# Designing a minibinder against a PTS system IIB component

Our target is the PTS system IIB component from Eubacteriales.

Target sequence: MKKIIVVVANSDYCIESLKKAGDSMDVEIKFEIQSEGKIINELSIRDIKESTAVLFAIDGEVEDLEKIERFIDCEYYEVEEQFIENDAKSVLQEILSDLN

Starting binder: SPNFIRGNFGEVVRNRRAEVEAMSREEALKLVEEIKEEFKKEGMGDSIMAKAVVAILRKIAESL

A model of the two together, with the target as the first chain:
């Protein structure tokens, strides 16, 4: 059964790394970008409901706390963006290992 | 290796919301600050979701 991890990030730069790593591990990455008061590619309620976990890769503050509340019931992971940039596969492996 | 902040924050919100709603406004605001300090002690004081939980509970307390 394919796992879906949803990602909330400041930029799409780390998303490509996560998607590439996910391809090698049979993990689907769905994402949204929150930056400067805007949400790009906003995750739907269905995306969040179908997810196995949420990963927050935000370096700053998130302006709208109500948009964070959408994820309150998810298995929650938060990591500094630099770790994704350095080794996205390791980040996903640790999340998947923790979930099992 | 990365230091993940991880948790199941939904249970915290559900349990603590009931406590907050059962108190006076002043007692509830005090509990919210105690919850914030508990997150700090757990190393989660800077967590985006932990801050959101505190903000949610504070809004409820302020509405009492």

Nothing here is measured in a lab: every structure and every outcome is a computer prediction.

## Helix 3 and its neighbours

We begin with I to V at position 48, in the binder's helix 3. The isoleucine rests against the target's F56, I58, V62, I68 and E78. The prediction classes this mutation as affinity-enhancing, and it becomes our running best. Valine keeps the backbone hydrogen bond to E78 and gives up only V62. Perhaps a smaller side chain fits more comfortably, but the contacts don't explain the gain.

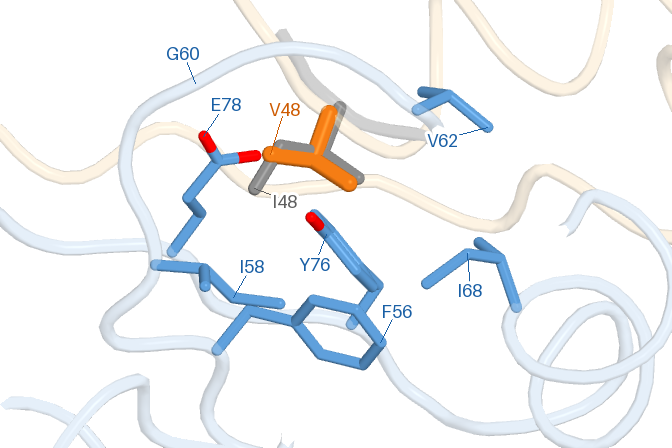
I to V at position 48, with the old side chain gray, the new one orange, and target residues including F56, I58 and E78 blue. The close-ups each come from a single predicted structure, whose polar contacts are dashed; the discussion ignores those that don't recur across predictions.

Next, take G to Y at position 10 and M to Y at position 49. The glycine's backbone bonds to target I72, while the methionine lies among the target's I68, F71, I72 and Y76. We try the pair, and predicted binding drops sharply. The model can no longer place the binder reliably, possibly because one or both rings lack room.

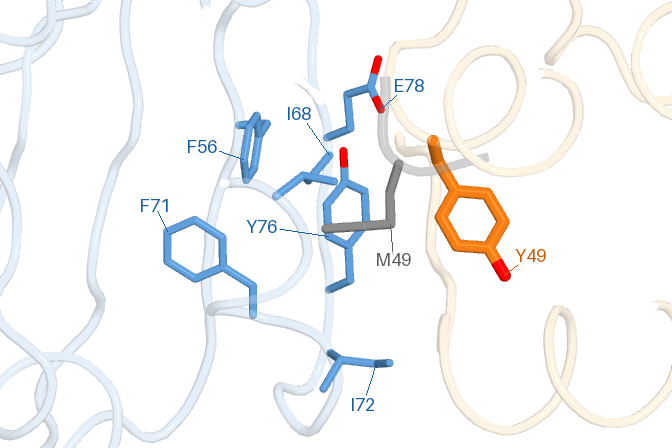
M to Y at position 49, with target I68, F71, I72 and Y76.

Back on the running best, we make S to Y at position 47 and M to F at position 49. The serine, just before helix 3, hydrogen-bonds to target E78, and the methionine fills that same hydrophobic patch. Given these mutations, the model expects diminished binding. Tyrosine touches E78 without the bond, and phenylalanine loses target I68, F71 and I72. Either loss could matter.

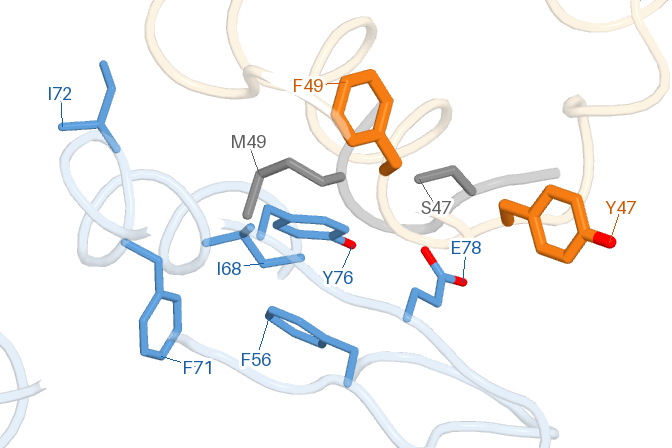
S to Y at position 47 and M to F at position 49, near target Y76 and E78.

What about M to I at position 49 alone, in the same patch? The predicted class is strongly affinity-reducing. Isoleucine meets target F56 and Y76 but misses I68, F71 and I72, and its backbone bond moves from Y76 to E78. Being hydrophobic apparently isn't enough: methionine's long, flexible chain seems to supply the reach.

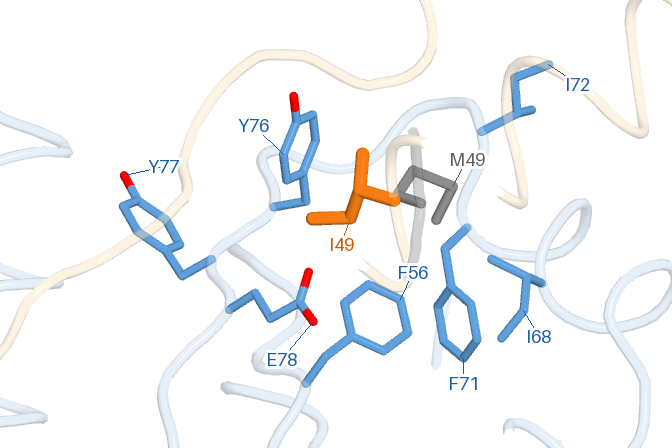
M to I at position 49, among target F56, I68, I72 and Y76.

## The strand and the surrounding contacts

Now consider P to R at position 2 and G to R at position 7. The proline, in the binder's opening loop, touches target F83, and the glycine, in its strand, pairs backbone to backbone with target Y76. We try both, and binding falls, per the model. The pairing survives, but binder R2 leaves F83 and only grazes target E94. Neither long side chain seems to add anything useful.

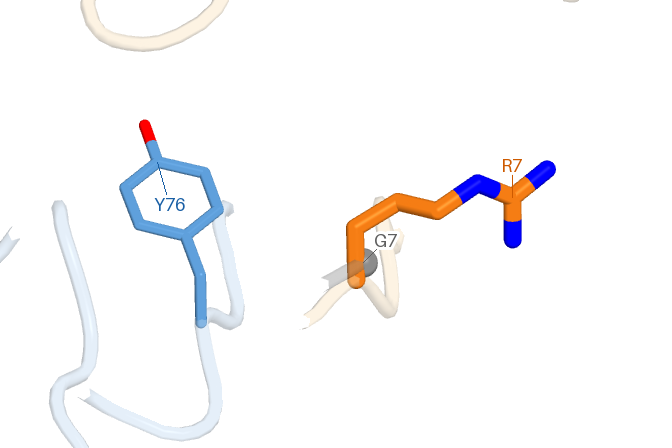
G to R at position 7, beside target Y76.

Staying on the strand, we make I to V at position 5 and G to V at position 7, where the backbone pairs with target E78 and Y76, respectively. Given this pair, the model expects greatly diminished binding. No dependable arrangement emerges. A branched side chain in place of glycine may crowd the pairing, though we can't separate the mutations.

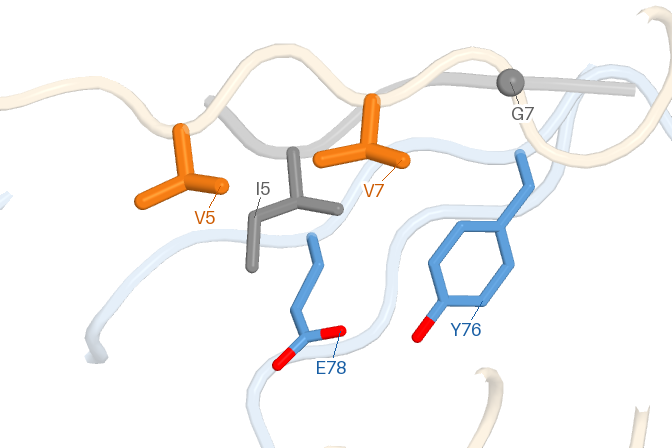
I to V at position 5 and G to V at position 7, with target Y76 and E78.

Our next design has S to F at position 47 and I to Y at position 56. The serine bonds to target E78, and the isoleucine, along helix 3, touches target L65 and E69. The prediction is affinity-reducing. Tyrosine trades L65 for target E66 and I68 and hydrogen-bonds to E69, while phenylalanine hardly reaches E78. The new contacts may not repay the lost ones.

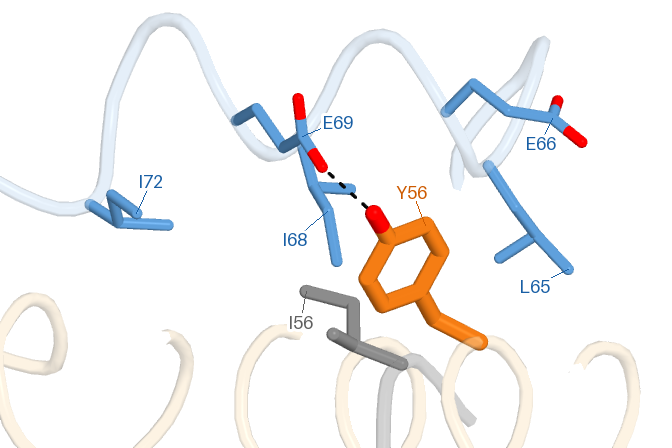
I to Y at position 56, near target L65, E66 and E69.

Then come P to W at position 2 and R to N at position 6. The proline touches target F83, and the arginine lies against target Y77, forming a salt bridge with D98. With both in place, modelled binding drops. Tryptophan takes over target V79 and V91 from binder F4, asparagine finds no lasting partner, and binder I5 loses its backbone bond to target E78. A disturbed strand is a plausible cause.

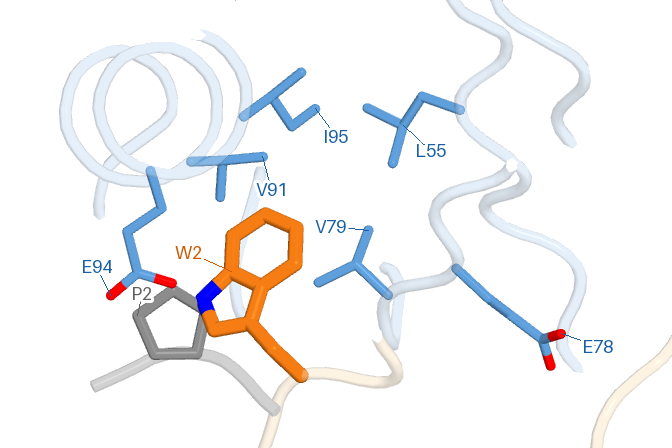
P to W at position 2, with the old binder laid onto the new pose, near target V79, V91 and E94.

Suppose we pair P to T at position 2, beside target F83, with M to W at position 49, in the hydrophobic patch. Here the model expects much weaker binding. Threonine adds hydrogen bonding to target E94, but tryptophan loses target I68, F71 and I72. That echoes the isoleucine result, making position 49 the likelier cause.

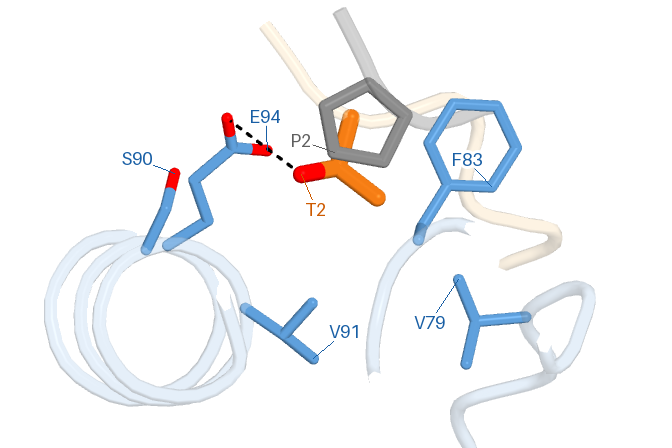
P to T at position 2, near target F83, V91 and E94.

Now take F to Y at position 4 and F to M at position 9. The first ring sits among the target's Y77, V79, V91, E94 and I95, and the second, in helix 1, meets target Y76. This design is classed as strongly affinity-reducing in the prediction. Its placement is too uncertain to read contacts from. Burying a hydroxyl among mostly nonpolar neighbours could be costly, but that is a guess.

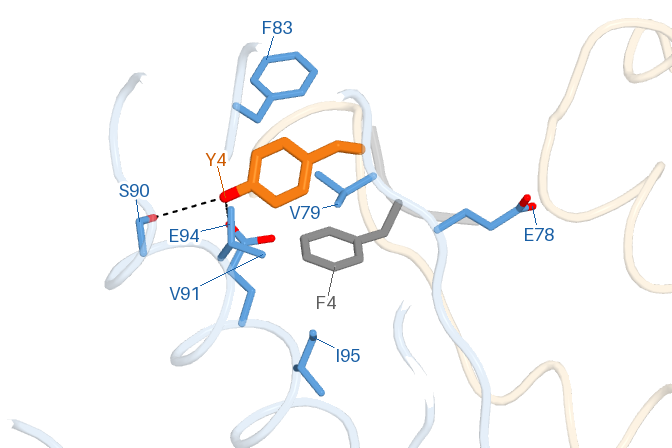
F to Y at position 4, with target V79, V91 and I95.

In helix 3, we make M to Q at position 49 and A to L at position 52. Both old residues touch target I68 in the hydrophobic patch. We try them, and computed binding falls steeply. Leucine spreads onto target F56, V62 and Y76, but glutamine loses I68, F71 and I72, and binder G10 loses its backbone bond. A polar amide probably suits this patch poorly, and leucine may also shift the helix.

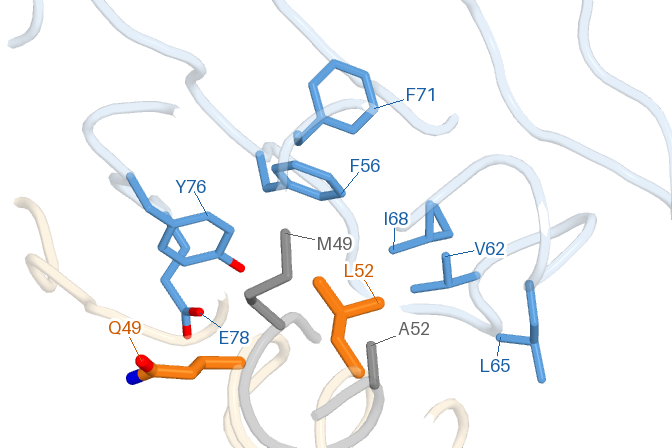
M to Q at position 49 and A to L at position 52, near target F56, I68 and Y76.

## The opening loop and the central patch

Consider P to L at position 2 and F to Q at position 9, which touch target F83 and Y76, respectively. Given these, the model expects essentially unaltered binding, so we keep the running best. Leucine adds target V91, and glutamine touches target I72 and hydrogen-bonds to Y76. Position 9 apparently can do without a ring, at least in this combination.

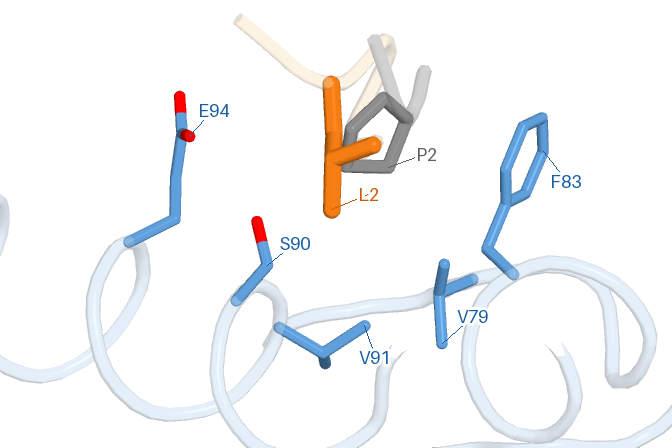
P to L at position 2, near target F83 and V91.

Next are F to L at position 4 and S to N at position 24. The phenylalanine covers the target surface around Y77 and V91, while the serine, in a loop, has no stable target contact. The predicted class is affinity-enhancing, and both mutations join the running best. Leucine keeps target Y77, E94 and I95, binder S1 now bonds to E94, and binder N3 replaces P2 against target F83. Binder N24 stays unengaged, so the smaller leucine may be letting the opening loop resettle, though neither mutation is tested alone.

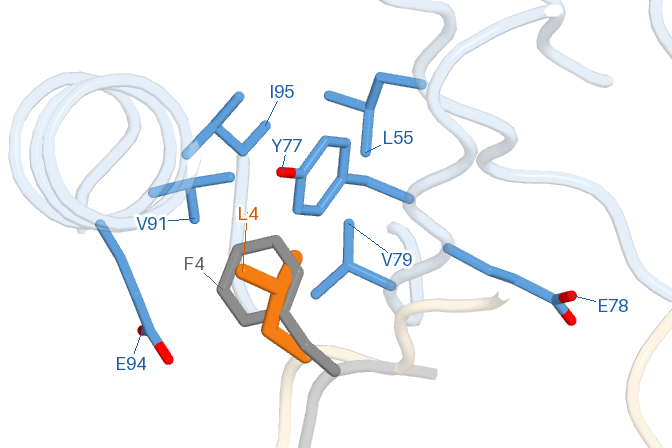
F to L at position 4, among target Y77, E94 and I95.

From there, we make M to W at position 49, in the central hydrophobic patch, and I to Y at position 56, which touches target L65 and E69. Binding plunges, per the model. Tryptophan keeps target I68 and Y76 but misses F71 and I72, and tyrosine leaves L65. Again, a rigid ring seems unable to follow methionine's path.

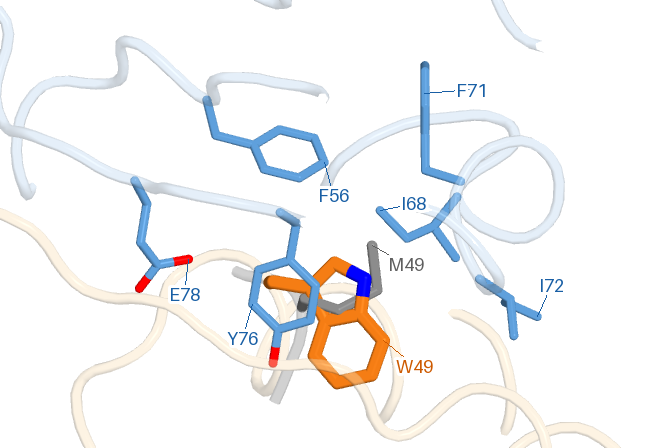
M to W at position 49, with target I68, F71, I72 and Y76.

Take V to R at position 48 with M to Y at position 49. The valine touches target F56, I58 and E78, next to methionine's patch. Given both, the model expects severely diminished binding. It finds no trustworthy placement, plausibly because a charge and a bulky ring are pushed against a largely nonpolar surface.

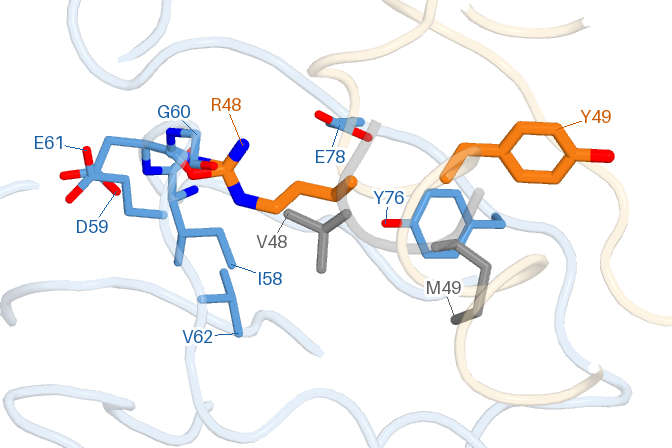
V to R at position 48 and M to Y at position 49, with target I58, V62 and Y76.

## Helix 1 and the rim

Now we make F to R at position 9 and G to R at position 10, which meet target Y76 and the backbone of target I72, respectively. The model classes this as strongly affinity-reducing. Binder R9 holds no lasting contact, and R10 touches target D73 but loses the backbone bond. Glycine's small size may be what permits that close approach.

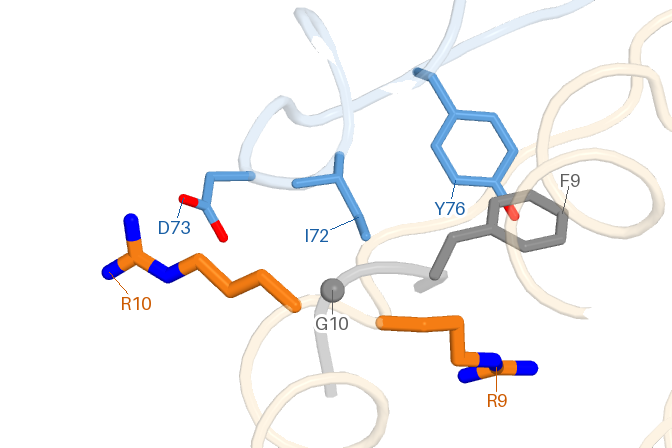
F to R at position 9 and G to R at position 10, near target I72, D73 and Y76.

Next come V to F at position 13 and A to E at position 55, which rest on target I72 and L65, respectively. We try them, and predicted binding rises, so both enter the running best. Each keeps its partner, while binder V53 gains I72 and binder K59 gains L65. Helix 3 may sit more snugly, but we can't credit either mutation alone.

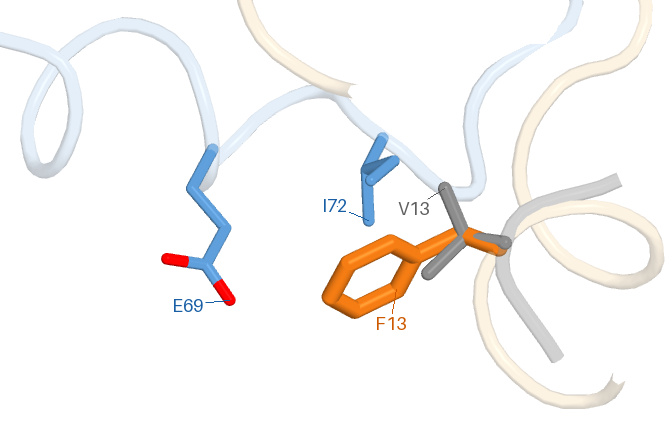
V to F at position 13, beside target E69 and I72.

On that design, we make F to T at position 13, against target I72, and D to S at position 46, a loop residue that just brushes target E78. The model expects binding to be about unchanged, and the running best stands. Both contacts persist, although binder V53 leaves I72. This suggests that neither the ring nor that extra contact is essential.

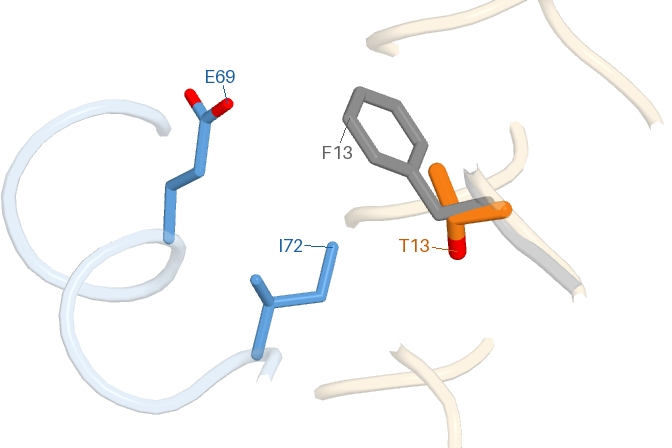
F to T at position 13, beside target E69 and I72.

Now take R to V at position 6, where the arginine lies on target Y77 and pairs its charge with D98. The predicted class is affinity-neutral, so we keep arginine. Valine retains Y77 without the salt bridge, which suggests that the bridge contributes little.

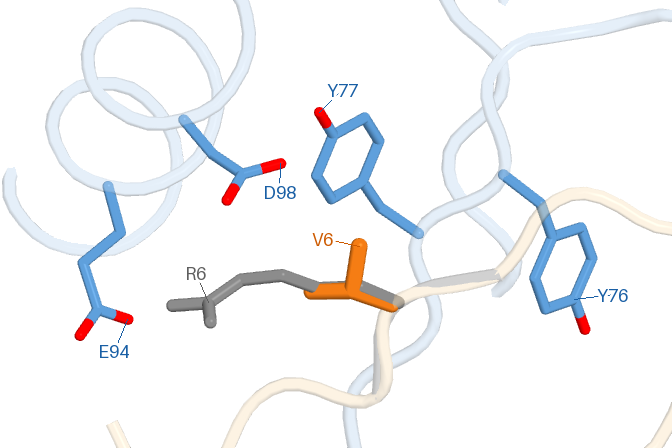
R to V at position 6, near target Y77 and D98.

## The whole interface

Our overall best carries F to L at position 4, V to F at position 13, S to N at position 24, I to V at position 48 and A to E at position 55. It is predicted to bind far better than the start, with a confidently modelled interface.

Final binder: SPNLIRGNFGEVFRNRRAEVEAMNREEALKLVEEIKEEFKKEGMGDSVMAKAVVEILRKIAESL

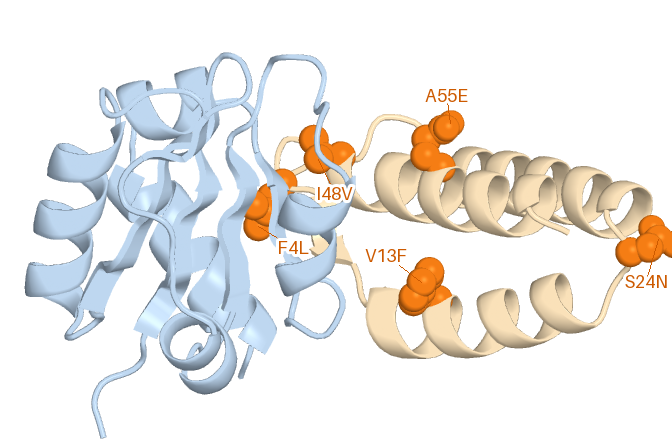
The final complex, with the target pale blue, the binder pale orange, and side chains that differ from the start as orange spheres.

So what does this target want? Most clearly, the predictions favor methionine at binder position 49, reaching across target I68, F71, I72 and Y76. Every design with an aromatic, branched or polar replacement fares worse, although only isoleucine is tested alone. Beside it, they favor a compact valine at 48, against target F56 and I58, and seemingly a serine at 47 to hydrogen-bond with target E78.

They also favor keeping the backbone bonds from binder I5, G7 and G10 to target E78, Y76 and I72. On the evidence of paired mutations, avoid enlarging those glycines, putting arginine at 48, or placing tyrosine at 4 or 56.

Around that core, the best prediction has leucine at 4 against target Y77 and I95, phenylalanine at 13 on target I72, and glutamate at 55 and isoleucine at 56 on target L65. Binder positions 2, 6, 9 and 13 each tolerate some change, so the predictions favor exploring there while leaving the hydrophobic centre and the backbone pairing intact.